# Shaping a minibinder for a histidine triad protein

The target is a histidine triad (HIT) protein from Actinomycetes, one of a family known for binding and cleaving nucleotide derivatives. The site in question is made mostly of loops, rich in histidine and proline, with scattered charges and some hydrophobic side chains.

Target sequence: MHHHEPADYHCPFCHLTPDREPDVVYRDERVFALICPQWWPRNAGHLLIVPLAHHENLYDLPTADGHAVFDATRTLARAMRTAYDCAGVSTRQHNEPAGDQHVWHFHQHLFPRYPGDDLYATPPQPDRLPADRRHAYAERLRAALTA

The binder has 83 residues and meets the site mainly through its third helix and the tail that follows.

Starting binder: GEYTREELSALAKIVGEEAFDIYLEIKDSGDYALFRRRYERLVKEAQREYGISDIVFERLVVAYFLNAAIERAGENPWFLLPV

In silico complex, binder last:
């Protein structure tokens, strides 16, 4: 079947408080977005775009939440191009274990891209992007969103 | 060995709680690369010991680690794990 979360799952994304997270750069009534602590060497400062409502995967995501994620992705992609002066963006979204899903709450990645960065051939770093670096990326994106 | 989903979940809960113990040892240091290495070793050793090849097992370990952190410590260390 398509459902993999255990019955007693405490969802870590539902336990976030977006209003109090300094890494959060965007919030509306349905979604929020924050700097991802997991990072790739040439693509640091990428975003997670997360619906507030708990739905495990793409198949369960209500249409209205899907529209909200997509609208936020468009807005954030434009801000990212400005803030990071990147050459493009890529999105990734994972469903089920074989699709590399680890957290059972729908979320979309948005990456800044640069010529030759080899994102899809490069593993993520074993550490996490430090808080001061995440805060700096968040400030750049927030500035671009308000310009 | 083949396991039912219930058996796999029970084993993953044990391993997830062991991963939480590792987190408790390390969290004040902030050495998250060390956490990742010890966590990965723990999961691989459990897979060998119990004869588990199922990709679902590691995903269940992640879920039970997070459950333990939230329920027992009121902490949400989701950032330590793949997303």
């Amino acid at each position: 079947m398509h459902h993999h979360e255990p019955a007693d799952y405490h969802c870590p994304f539902c336990h976030l408080t977006p209003d109090r997270e300094p890494d959060v750069v965007y919030r509306d009534e349905r979604v929020f977005a924050l700097i991802c602590p997991q990072w790739w060497p040439r693509n640091a400062g990428h975003l997670l775009i997360v619906p507030l409502a708990h739905h495990e995967n793409l198949y369960d995501l209500p249409t209205a939440d899907g529209h909200a994620v997509f609208d936020a992705t468009r807005t954030l992609a434009r801000a990212m191009r400005t803030a990071y002066d990147c050459a493009g963006v890529s999105t990734r979204q994972h469903n089920e274990p074989a699709g590399d899903q680890h957290v059972w709450h729908f979320h979309q990645h948005l990456f800044p891209r640069y010529p030759g960065d080899d994102l899809y051939a490069t593993p993520p770093q074993p550490d996490r992007l430090p808080a001061d670096r995440r805060h700096a990326y968040a400030e750049r994106l927030r500035a671009a969103l308000t310009a | 060995g083949e396991y039912t989903r219930e058996e796999l979940s029970a084993l993953a809960k044990i391993v997830g709680e062991e991963a939480f113990d590792i987190y408790l040892e390390i969290k004040d240091s902030g050495d998250y690369a060390l956490f990742r290495r010890r966590y990965e070793r723990l999961v691989k050793e459990a897979q060998r010991e119990y004869g588990i090849s199922d990709i679902v097992f590691e995903r269940l370990v992640v879920a039970y680690f997070l459950n333990a952190a939230i329920e027992r410590a009121g902490e949400n260390p989701w950032f330590l794990l793949p997303v």

Every structure here is predicted, and every effect on binding is computed from those models rather than measured. Each mutant carries two script-chosen mutations in the binder and is compared with the incumbent, the best design so far.

## The third helix and its neighbours

In the mutant with leucine 66 to methionine and asparagine 76 to glycine, predicted recognition of the target is poorer than in the starting design. Met66 still rests against the target's Pro12 and also reaches its Val103. Asn76, however, touches Pro12 and hydrogen-bonds to its backbone, whereas glycine makes no lasting contact. The binder's nearby Trp78 also slips away from target Leu34, Pro37 and Leu48, which suggests that a flexible glycine loosens the tail. Neither mutation is kept.

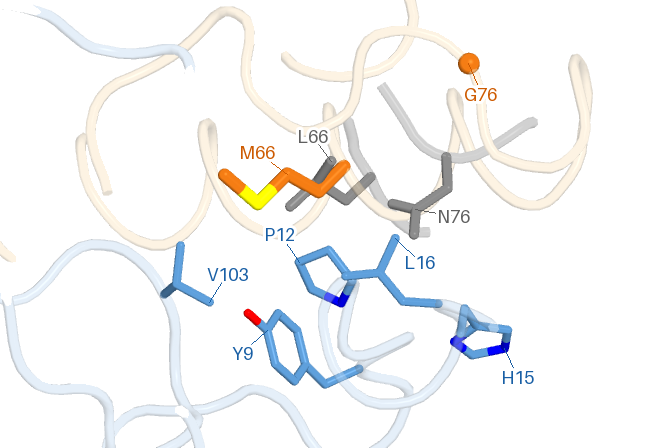
Leucine 66 to methionine and asparagine 76 to glycine, with old side chains in gray, new ones in orange, and target residues including Pro12 and Val103 in blue. The close-ups each come from a single predicted structure, whose polar contacts are dashed; the description keeps to bonds found in a majority of the models.

Consider valine 62 to glutamine with leucine 66 to methionine, a pair that improves predicted binding. Val62 only grazes the target's His102, while the longer, polar glutamine hydrogen-bonds to that residue's backbone. Met66 now just brushes target Pro12. Elsewhere, the binder's Arg59 and Leu81 gain contacts with target Gln101 and Val103, respectively. The new hydrogen bond is a plausible source of the gain, though Gln62 is not tested alone. Both mutations enter the incumbent.

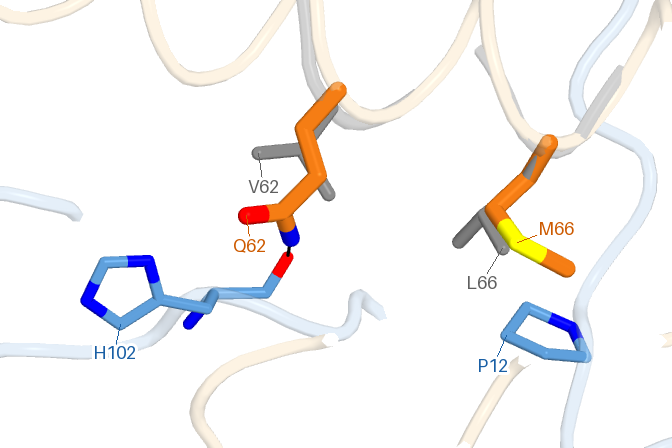
Valine 62 to glutamine and leucine 66 to methionine, beside target Pro12 and His102.

Let's talk about arginine 36 to glutamate with glutamine 62 to lysine. Together they are predicted to hurt binding. On the binder's second helix, Arg36 sits near another positive charge, the target's Arg128, and glutamate turns that pairing into a salt bridge. But Lys62 lies against target His102 without glutamine's hydrogen bond, and binder Arg59 loses its packing against target Gln101. Those losses may outweigh the better charge match, and the incumbent stays.

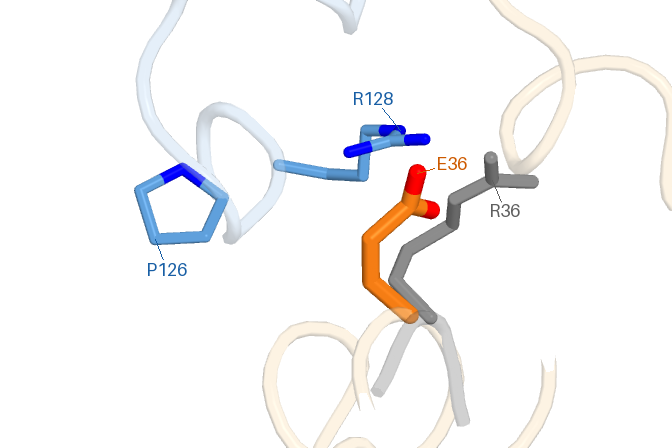
Arginine 36 to glutamate, near target Pro126 and Arg128.

Our calculations indicate that glutamate 58 to tyrosine with phenylalanine 79 to methionine is roughly neutral toward complex formation. On the third helix, tyrosine makes fuller contact with the target's His102 than glutamate does. In the tail, Met79 keeps the contact with target Pro37 and the backbone hydrogen bond to Arg128, and also reaches Arg134. Binder Leu81 gains a backbone bond to that same Arg128, while binder Ala33 leaves target Asp127. The exchanges seem to cancel, and the pair is not adopted.

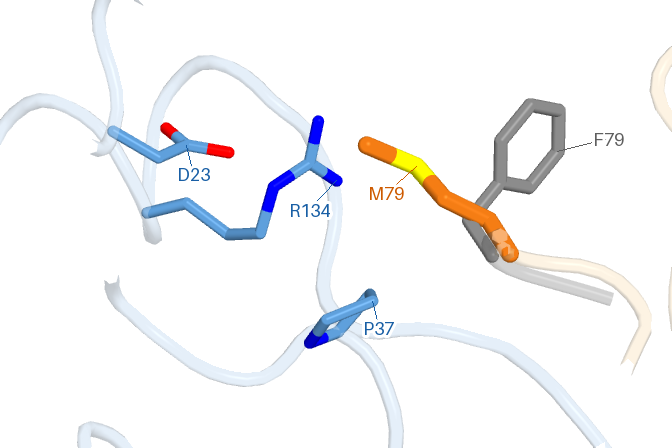
Phenylalanine 79 to methionine, with target Asp23, Pro37 and Arg134.

With isoleucine 55 to lysine and alanine 63 to leucine, interaction with the target is expected to be strongly disfavoured. Ile55, in the loop before the third helix, lies against the target's Pro97, and lysine swaps that contact for a salt bridge to Asp100. Leu63 meets target Pro6 and Tyr9 as alanine does, but its bulk may prop the helix away. In keeping with that idea, binder Arg59 loses hold of Pro97 and binder Leu60 parts from Pro6. Both mutations are dropped.

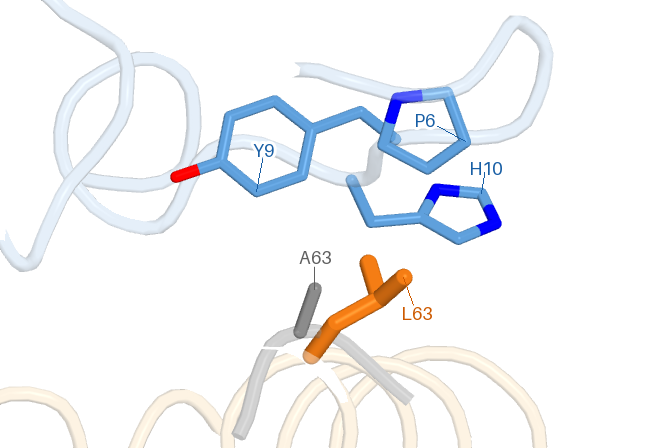
Alanine 63 to leucine, facing target Pro6, Tyr9 and His10.

## The tail and the ends of the third helix

Within the binder, changing phenylalanine 79 to glutamate and proline 82 to arginine increases predicted affinity. Glu79 preserves the contact with target Pro37 and the backbone bond to Arg128, and adds a salt bridge to Arg134. Arg82 lies against target His102 as proline does, and pairs with Asp100, which also gains a salt bridge from binder Arg59. A little packing is lost elsewhere, but each new charge finds an opposite partner, which may explain the gain. This mutant becomes the incumbent, retaining Gln62 and Met66.

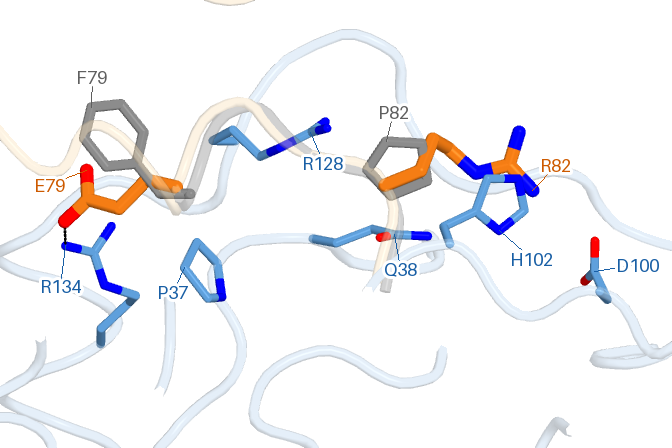
Phenylalanine 79 to glutamate and proline 82 to arginine, among target Pro37, Asp100, His102, Arg128 and Arg134.

In the mutant with isoleucine 55 to glutamine and glutamate 71 to valine, modelled recognition is far poorer than in the incumbent. Ile55 now covers the target's Pro97 and Ala98, and glutamine holds neither. Val71 still touches target His10 but cannot supply glutamate's hydrogen bond. The binder's second helix also loses packing against target Asp127 and Arg128. Weakening both ends of the third helix may shift the whole binder, and the pair is discarded.

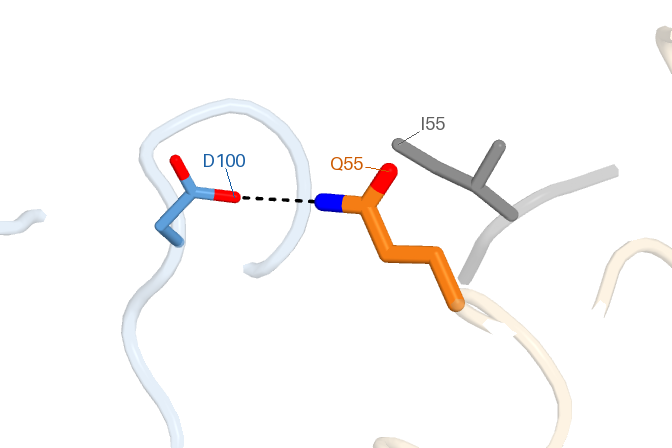
Isoleucine 55 to glutamine near target Asp100, with the old binder laid onto the new pose.

Consider isoleucine 70 to leucine with tryptophan 78 to tyrosine, which greatly worsens predicted binding. Leu70 keeps isoleucine's partners, the target's His10 and His15. Trp78 spans a hydrophobic patch formed by target Phe13, Leu16, Leu34, Pro37 and Leu48, whereas tyrosine reaches only Pro12 and Pro37. Binder Leu80 also loses its backbone bond to target Arg128. The smaller ring probably cannot fill the space that the indole occupies, and the incumbent stands.

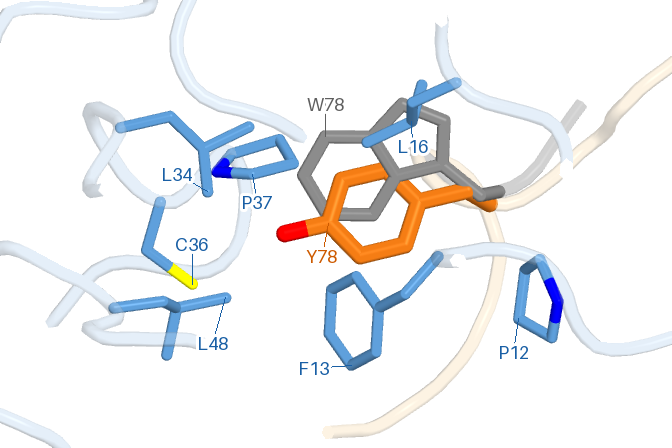
Tryptophan 78 to tyrosine, among target Pro12, Phe13, Leu16, Leu34, Pro37 and Leu48.

Let's talk about alanine 63 to aspartate with leucine 81 to tyrosine. The pair badly hurts predicted binding and is not kept. In the incumbent, Ala63 sits against the target's Pro6 and Tyr9, while Leu81 touches its Pro12 and makes a backbone bond to its Arg128. The mutant cannot be placed reliably on the target, so there are no new contacts to explain the result. Burying a charge at position 63 is one possible cost.

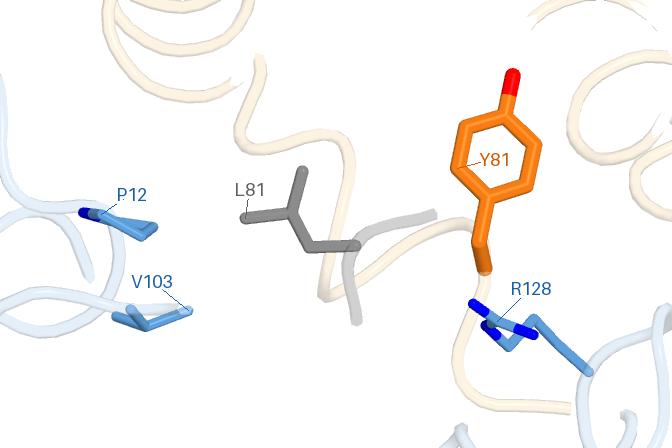
Leucine 81 to tyrosine, laid onto the earlier design's pose beside target Pro12, Val103 and Arg128.

Our calculations indicate that isoleucine 55 to glutamine with glutamate 79 to asparagine disfavours complex formation. This time Gln55 stays on the target's Pro97, though it loses Ala98. Asn79 retains the contacts with target Pro37 and Arg128 but, lacking a charge, gives up the salt bridge to Arg134. Either loss could contribute, and the incumbent is unchanged.

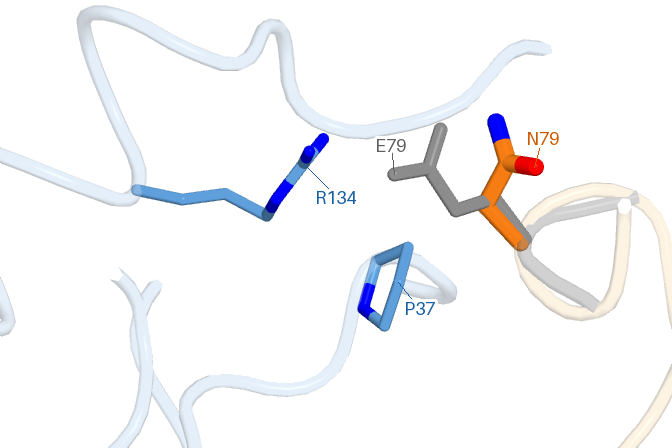
Glutamate 79 to asparagine, beside target Pro37 and Arg134.

## The second helix and the rim of the site

With alanine 33 to lysine and valine 56 to methionine, interaction is predicted to be strongly disfavoured. Ala33 touches the target's Asp127 and Val56 its Pro97, but neither longer replacement finds a steady partner, even though lysine could in principle pair with aspartate. The contacts of binder Arg5 also shift from target His4 to His3 and Glu5. Compact side chains may simply seat the binder better here. Neither mutation is carried forward.

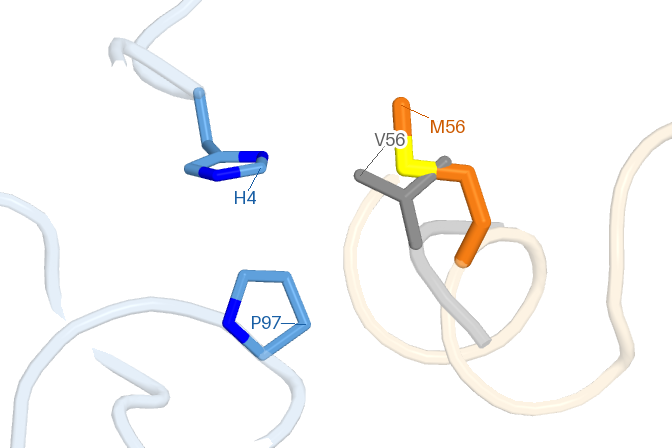
Valine 56 to methionine, with target His4 and Pro97.

Within the binder, changing glutamate 71 to valine and asparagine 76 to aspartate sharply decreases computed affinity. Valine again forfeits the hydrogen bond to the target's His10. Asp76 leaves target Pro12 and His15 for a salt bridge with Arg20, and the binder's second helix loses packing against target Asp127 and Arg128. The new bridge apparently cannot repay those losses, so the pair is set aside.

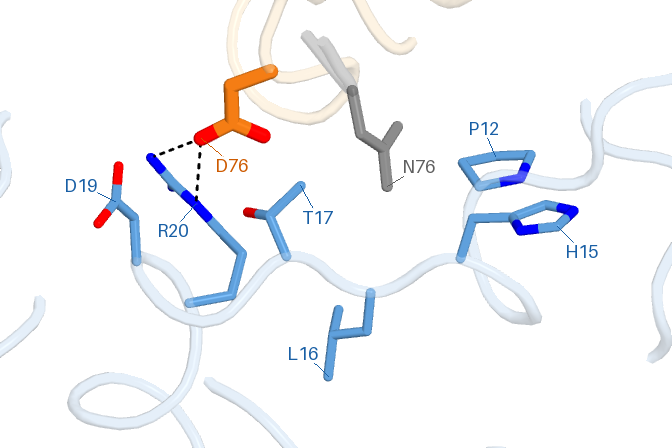
Asparagine 76 to aspartate, near target Pro12, His15 and Arg20.

In the mutant with arginine 36 to isoleucine and glutamate 79 to proline, predicted recognition is about equal to the incumbent's. Ile36 removes a positive charge beside the target's Arg128 and lies along Pro126, Asp127 and Arg128. Pro79 keeps the contacts with target Pro37 and Arg128 but has no salt bridge to Arg134. A gain at one position may offset a loss at the other, and the incumbent remains.

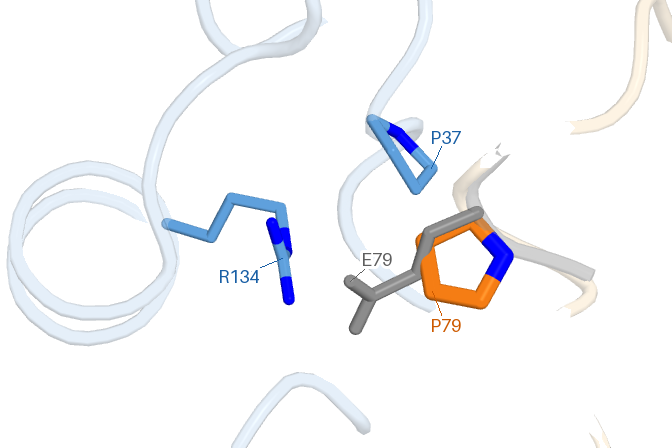
Glutamate 79 to proline, beside target Pro37 and Arg134.

## Around the target's Asp100

Consider asparagine 76 to tryptophan with arginine 82 to serine, which tends to leave predicted binding alone. Trp76 leans on the target's His15 but loses Pro12, hydrogen bond included. Ser82 still touches target His102, while the salt bridges from binder positions 59 and 82 to target Asp100 disappear. The contacts do not explain why these losses cost so little. The mutant is not adopted.

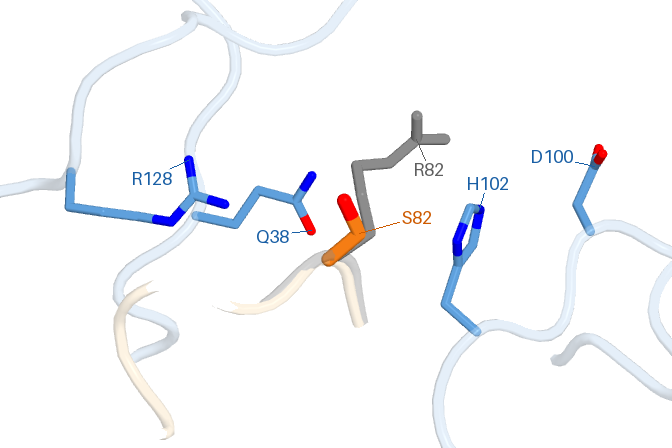
Arginine 82 to serine, with target Gln38, Asp100, His102 and Arg128.

Let's talk about glycine 51 to aspartate with arginine 82 to phenylalanine. The pair makes little difference to modelled binding. Position 51, in a binder loop, has no lasting target contact either way. Both salt bridges to target Asp100 vanish again, but Phe82 keeps the contact with target His102 and adds Gln38 and Pro124. Broader packing may stand in for charge pairing, and the incumbent stays.

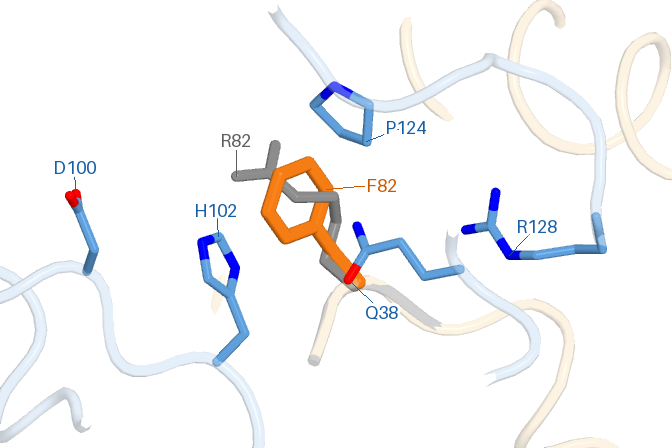
Arginine 82 to phenylalanine, among target Gln38, Asp100, His102 and Pro124.

Our calculations indicate that arginine 59 to lysine with alanine 63 to glutamate strongly disfavours complex formation. Lys59 preserves arginine's links to target Asp100, Gln101, His102 and Trp104, but loses Pro97. Glu63 trades target Tyr9 for a hydrogen bond to Trp104, while binder Leu60 and Tyr64 both come away from target Pro6. This resembles the Leu63 mutant and again suggests crowding, though lysine may share the blame. Both mutations are dropped.

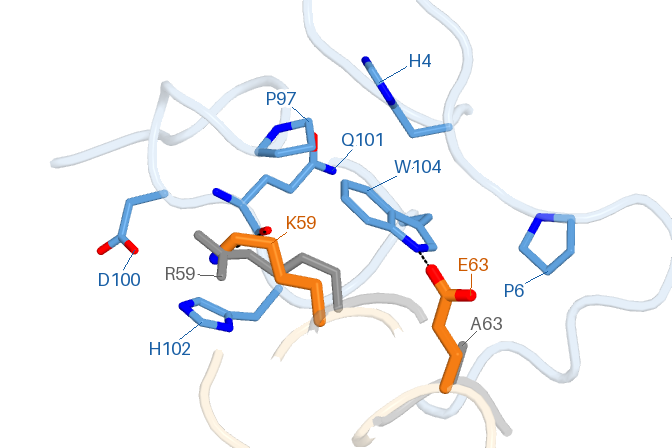
Arginine 59 to lysine and alanine 63 to glutamate, with target Pro6, Pro97, Asp100, Gln101, His102 and Trp104.

## The interface as a whole

The best design carries valine 62 to glutamine, leucine 66 to methionine, phenylalanine 79 to glutamate and proline 82 to arginine. It is predicted to bind far better than the starting design, and its interface is modelled with confidence.

Final binder: GEYTREELSALAKIVGEEAFDIYLEIKDSGDYALFRRRYERLVKEAQREYGISDIVFERLVQAYFMNAAIERAGENPWELLRV

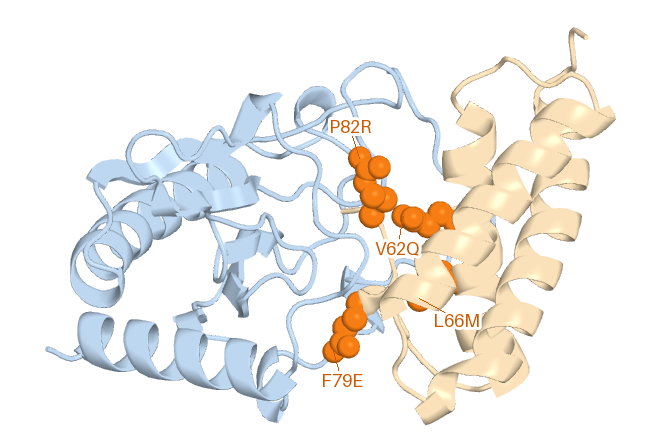
The final complex, with the target in pale blue, the binder in pale orange and the side chains that differ from the start as orange spheres.

Because the mutations come in pairs, lessons about single positions are inferences. The predictions favour a closely seated third helix, with small Ala63 against the target's Pro6 and Tyr9, and hydrophobic Ile55 and Val56 against its Pro97. They also favour hydrogen-bonding side chains along that helix: Arg59 and Gln62 toward the target loop containing His102, and Glu71 toward target His10. Binder Tyr64, Asn67 and Val83 add further hydrogen bonds, but their alternatives are untested.

In the tail, the models favour the large Trp78 ring on the hydrophobic patch and a backbone that bonds to target Arg128. Binder Glu79 and Arg82 match the charges of target Arg134 and Asp100, although both positions accept uncharged residues in some combinations. Position 76 does well with asparagine and tolerates tryptophan in the pairing tried, and both residues touch target His15.

The predictions argue against bulk or charge at binder position 63, polar residues at 55, valine at 71, glycine or aspartate at 76, a smaller ring at 78, and lengthening 33 and 56 together. They favour a new salt bridge to this target when the main packing and hydrogen bonds survive alongside it.